Biochemist: What is the tyrosine lying beneath the binder's helix?

Structural biologist: It belongs to the target, a bacterial DUF560 domain-containing protein. The helix of our 74-residue minibinder crosses the target's sheet, while a binder strand pairs with its edge. All structures and outcomes here are computed predictions, not measurements.

Biochemist: So these are the starting sequences.

Target: MSRSRPGLSYVLPQFHNLILRGEYDFNRLTFDDRLGDEFFSNHELIFNAELPFRFSRAQQLSVGGDTNISVGADHQRPRRNDYEGYLGYSVNLTRAFTINAVGRVVARDYHQNGRTDVSEILSATATYRLTNWWSVSAISSFAHNDSNQDVFDYNVANVGGAIALSAKF

Starting binder: HEKYLIIIIFFYFTVVRSNNGEPYYISIHIYIYESDDDDDDDDVSPIIFSLYEQLLDQQQEPVDEEVEEKLKRR

A model of the two together, with the target as the first chain:
Amino acid sequence: MSRSRPGLSYVLPQFHNLILRGEYDFNRLTFDDRLGDEFFSNHELIFNAELPFRFSRAQQLSVGGDTNISVGADHQRPRRNDYEGYLGYSVNLTRAFTINAVGRVVARDYHQNGRTDVSEILSATATYRLTNWWSVSAISSFAHNDSNQDVFDYNVANVGGAIALSAKF
Amino acid sequence: HEKYLIIIIFFYFTVVRSNNGEPYYISIHIYIYESDDDDDDDDVSPIIFSLYEQLLDQQQEPVDEEVEEKLKRR
């Protein structure tokens, strides 16, 4: 998968530090099992607005929403618009231990087949800074997807981790 | 100038429960990028969280496509 995502962001201090982001995303999925090139591509416009509320040095609450609008797709890839609202929370329990969590509600409108999905998503990470140049994280999420076409109803759970390393050169 | 190479490796287990079964997936993703002059905070936690959210969004599409293809062929 190839992706290019140029974008701009702007902070409005006069409106409680409102953050506005606009991005264009191009992604291409390429199949490797043929001599000729087969690919699906999608052109997306992404808009986001977010209000951060920092109420201590260690805690931040964020409320926001975004939309992702497919303005072009090729082959048989269906065009889809996504509309999301979310509530995020970040806390540093110690200088080395950070928890991030978000609750999201996403509406997905598929252009071609009359399908509409609504997902409720909860996710969290806990990150431990072991040294100044490596960290480990636990990651988890749960999503529930409701569709007006019952075949697309599902639940997804993810559990795992991450390792982050930095090196000077 | 000091330059930093940052490597983030995700590994997670996915369980999907749908009307067509309960498939399981193991996923590994590696992100490599360069940071210059410590312009950002030393804390990688927001980066890890942001990348994880991107991975979750990408996961939705393959699940939908697999279910739809099975229905069209049956």

The first trial is E2K/R17H/Q60M. Binder Glu2 forms a salt bridge with target Lys168, Arg17 pairs backbones with target Asn155, and Gln60 touches target Arg108 and hydrogen-bonds to that tyrosine, Tyr154.

Structural biologist: Predicted affinity is about the same, so the starting design stays. The salt bridge goes, His17 keeps the pairing, and Met60 rests on target Ala143 and Tyr154. Gains and losses may cancel.

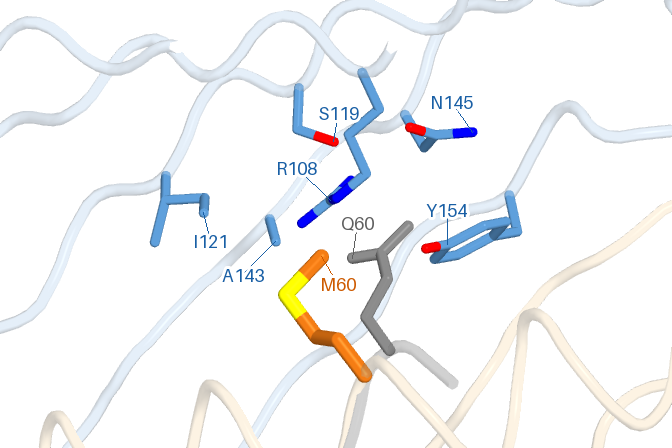
Q60M near target Arg108, Ala143 and Tyr154, with the old side chain gray, the new one orange and target residues blue. Here and below, any dashes link polar atoms that lie close in one sampled model; the discussion ignores those that don't recur across predictions.

Biochemist: And K3A/I9D/Y12K? Binder Lys3 and Ile9 pair backbones with target Phe169 and Ile163, and Tyr12 lies against target Ile139 and Asn158.

Structural biologist: Computed binding goes down sharply, and no reliable bound structure emerges. Charges replacing hydrophobic strand residues could disrupt the pairing, though no single swap can be blamed.

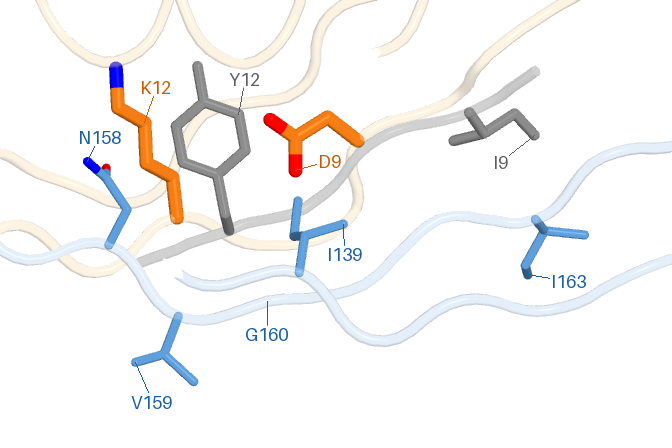
Y12K and I9D laid onto the earlier pose, near target Ile139, Asn158 and Ile163.

Biochemist: What about V44Y/L56Q/E68K in the helix? The old residues touch target Ala164, Ser141 and Phe152, respectively.

Structural biologist: Computed binding holds level. Tyr44 and Gln56 hydrogen-bond to target Ser166 and Ser141, while Lys68 leaves Phe152. Extra hydrogen bonds may only repay the cost of displacing water.

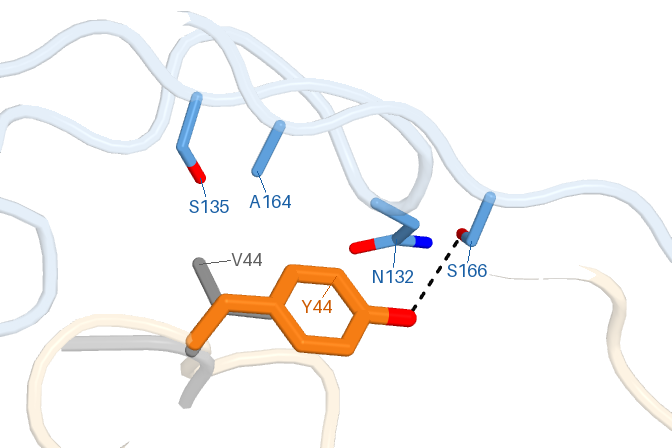
V44Y near target Ala164 and Ser166.

Biochemist: I9V/V44F/L56H revisits the binder positions meeting target Ile163, Ala164 and Ser141.

Structural biologist: That is expected to hurt. Val9 keeps its pairing, but Phe44 shifts to target Ser166 and His56 to target Ile121. Binder Tyr12 and Thr14 lose some packing, so the rings may unsettle the neighbouring strand.

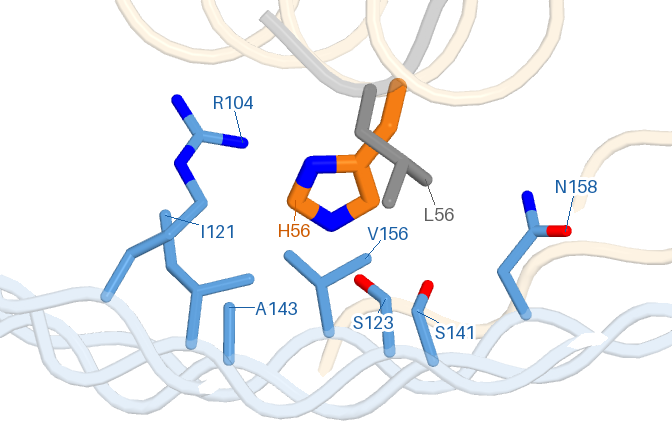
L56H near target Ile121 and Ser141.

Biochemist: What does Q60R do alone, replacing the glutamine against target Arg108 and Tyr154?

Structural biologist: Predicted affinity hardly moves. Arg60 only grazes target Ile121 and Tyr154, and binder Asp57 loses its salt bridge to target Arg104. The contacts don't explain why that costs so little.

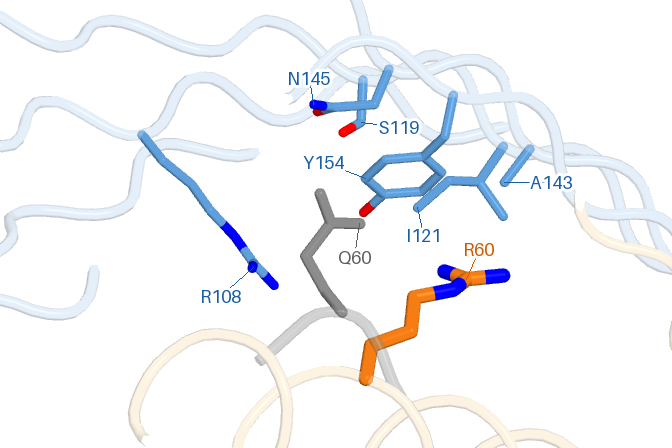
Q60R near target Arg108, Ile121 and Tyr154.

Biochemist: And F13A? Binder Phe13 pairs backbones with target Val159.

Structural biologist: No real change is predicted. Alanine makes the same backbone bond, suggesting the ring adds little.

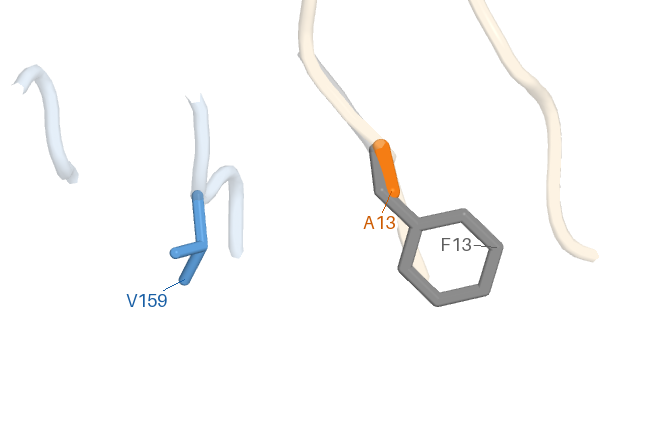
F13A opposite target Val159.

Biochemist: V63I lengthens the binder valine resting on target Tyr154.

Structural biologist: It is predicted to strengthen binding, and this becomes the best design so far. Ile63 stays on the ring, and binder Gln60 gains a hydrogen bond to target Asp117. The extra carbon probably covers the tyrosine better, and isoleucine suits a helix somewhat better too.

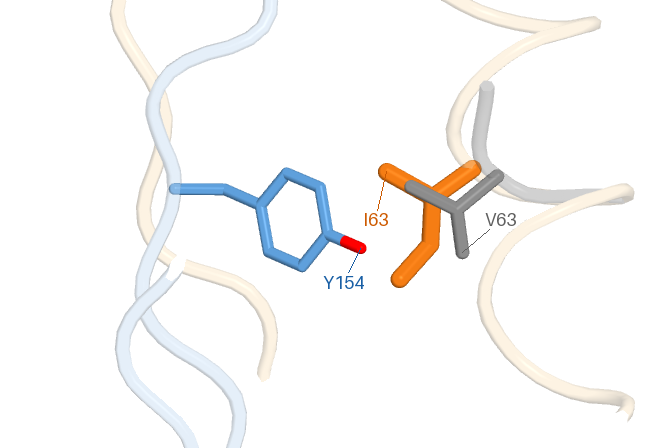
V63I beside target Tyr154.

Biochemist: Onto that go N19K/Y52F/D64N/V67L. Binder Asn19 hydrogen-bonds to the backbone of target Asp150, and Tyr52 covers target Ile139 to Ser141, hydrogen-bonding to the latter. Asp64 forms a salt bridge with target Arg115, and Val67 touches target Val151 and Phe152.

Structural biologist: Computed binding goes up, and all four carry forward. Lys19 forms a salt bridge with Asp150, Phe52 keeps the packing without the hydroxyl, and Asn64 hydrogen-bonds to target Tyr110 and Arg115. Leu67 spans target Phe152 and Tyr154. Better hydrophobic coverage is plausible, but the credit can't be divided.

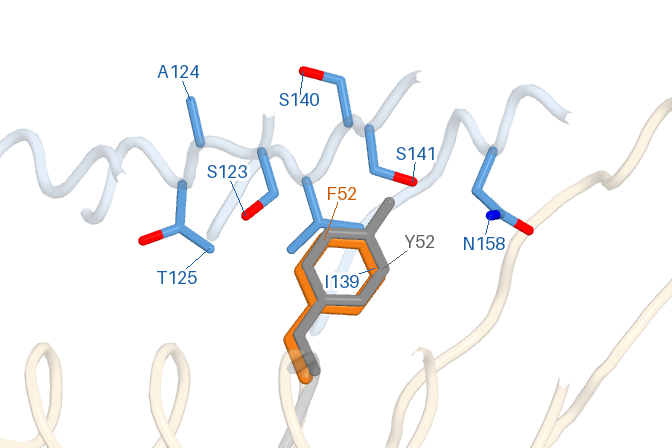
Y52F over target Ile139, Ser140 and Ser141.

Biochemist: R17E reverses a charge where the binder pairs with target Asn155.

Structural biologist: Predicted affinity stays similar. The backbone bond survives, and it presumably matters more than the charge.

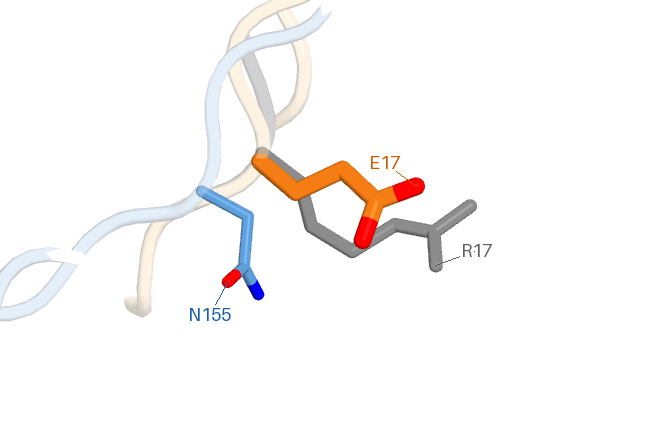
R17E opposite target Asn155.

Biochemist: What of V16M/I48M/F49V/E53T? Binder Val16 touches target Tyr154 and Val156, and Ile48 touches target Ser137. Phe49 covers target Asn100 to Val102 and Thr125, while Glu53 bonds to target Arg104 and Ser123.

Structural biologist: This set is predicted to weaken binding. Met16 leaves Tyr154, Met48 adds Thr125, Val49 retains only Asn100, and Thr53 loses both polar bonds. Removing the broad ring is a likely cause, though it isn't isolated.

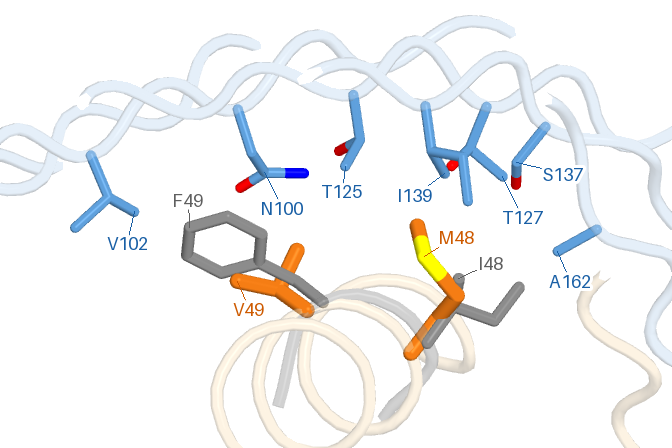
F49V and I48M near target Asn100, Val102, Thr125 and Ser137.

Biochemist: And K19M/P46A/E65Q? Binder Lys19 and Glu65 form salt bridges with target Asp150 and Arg77, and Pro46 skims target Asn100.

Structural biologist: Little difference is expected. Met19 still touches Asp150 and Ala46 remains marginal. Both salt bridges vanish, so they may be worth little.

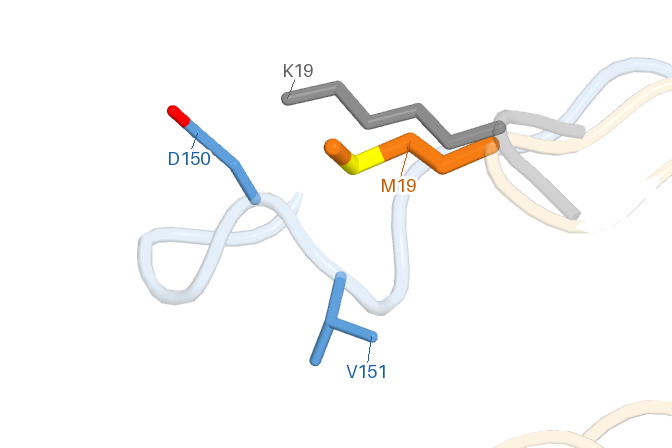
K19M near target Asp150 and Val151.

Biochemist: Consider Y4F/F10L/F52W/E68D. Binder Tyr4 touches target Lys168, Phe10 meets target Ile139 and Ala162, and Phe52 covers Ile139 to Ser141. Glu68 reaches target Arg77, Arg115 and Phe152.

Structural biologist: Computed binding is essentially unchanged. Phe4 and Leu10 keep those contacts, and Trp52 extends to target Thr125 and Asn158. The shorter Asp68 loses its salt bridges, perhaps offsetting the larger ring.

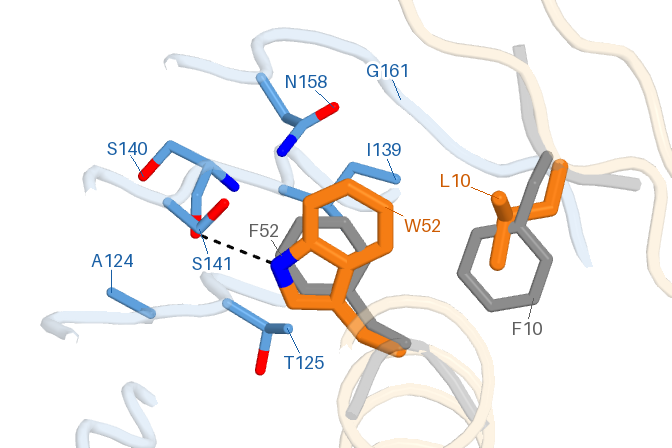
F52W and F10L near target Thr125, Ile139, Ser141 and Asn158.

Biochemist: E53Q neutralizes the binder glutamate bonded to target Arg104 and Ser123.

Structural biologist: It is expected neither to help nor to hurt. Gln53 keeps the Ser123 hydrogen bond, so the charge seems dispensable.

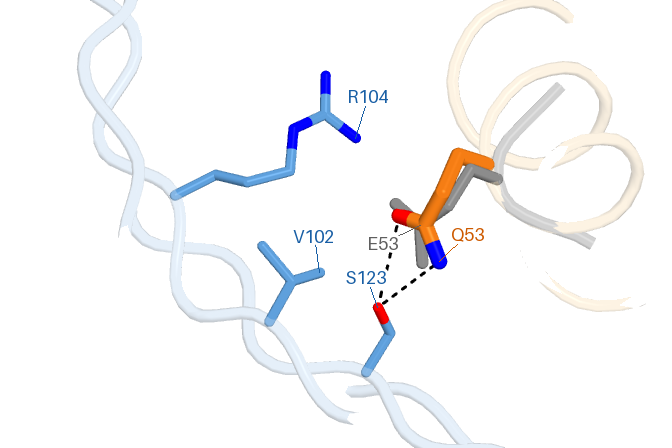
E53Q near target Arg104 and Ser123.

Biochemist: And L56V, shortening the binder leucine on target Ser141?

Structural biologist: Predicted affinity is comparable. Valine only brushes its target neighbours, suggesting the leucine's contact contributes little.

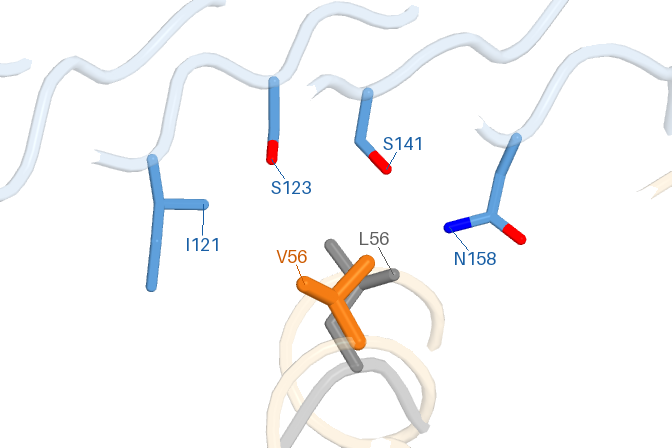
L56V near target Ile121, Ser123, Ser141 and Asn158.

Biochemist: How does T14S/Q60M/P62E fare? Binder Thr14 hydrogen-bonds to target Asn158, Gln60 now meets target Arg80 and Arg108, and Pro62 has no lasting contact.

Structural biologist: Predicted affinity is higher, making this the best design so far. Ser14 keeps the hydrogen bond, and Met60 nestles among target Ile121, Ala143 and Tyr154. Glu62 makes no steady contact, but replacing proline may stabilize the helix. Q60M brought no net gain in the first trial, so any benefit from it may depend on the other swaps.

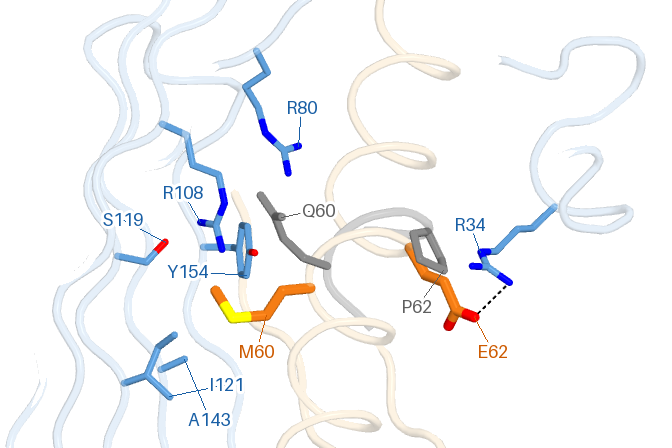
Q60M and P62E, with target Arg108, Ile121, Ala143 and Tyr154.

Biochemist: And E2Y/L5Y/I9L/K19S? Binder Glu2 forms its salt bridge with target Lys168, Leu5 and Ile9 pair with target Ala167 and Ile163, and Lys19 touches target Asp150.

Structural biologist: Computed binding stays about where it was. Tyr2 and Tyr5 lean on target Phe169, and Ser19 hydrogen-bonds to the backbone of target Val151. The strand pairing persists, which probably explains the tolerance.

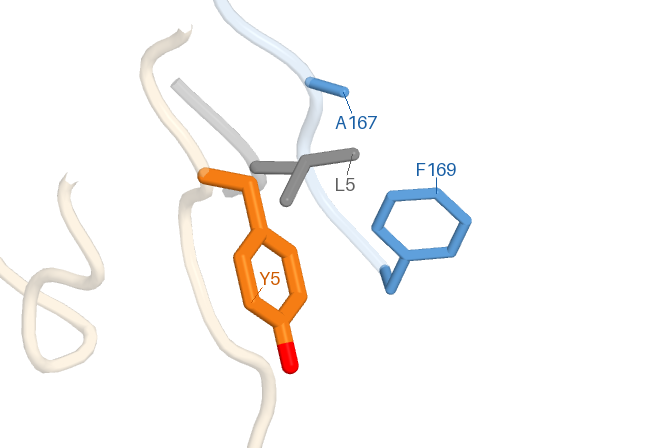
L5Y near target Ala167 and Phe169.

Biochemist: Which design is best overall?

Structural biologist: The one carrying T14S/N19K/Y52F/Q60M/P62E/V63I/D64N/V67L. Its predicted affinity is far higher than the start's, and its interface is modelled with confidence.

Final binder: HEKYLIIIIFFYFSVVRSKNGEPYYISIHIYIYESDDDDDDDDVSPIIFSLFEQLLDQQMEEINEELEEKLKRR

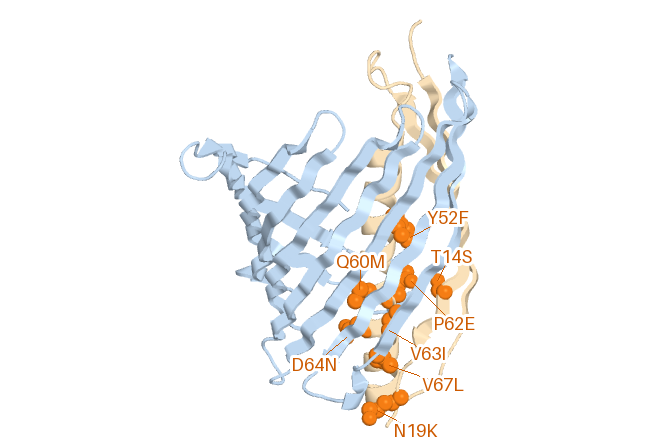
The final complex, with the target pale blue, the binder pale orange and the changed side chains as orange spheres.

Biochemist: So what does this target want?

Structural biologist: The predictions favor a binder strand, residues 3 to 17, paired along target Asn155 to Phe169. Side chains can vary at binder positions 13 and 17, but 9 and 12 are best kept hydrophobic.

On the helix, they favor aromatic rings at 49 and 52, over target Val102, Thr125 and Ile139. They also favor methionine, isoleucine and leucine at 60, 63 and 67 around target Tyr154, although only Ile63 shows its predicted benefit alone. Several salt bridges appear optional. Avoid charging the strand's hydrophobic middle, and be wary of shrinking Phe49 or placing rings at both 44 and 56, all of which come from combinations predicted to weaken binding.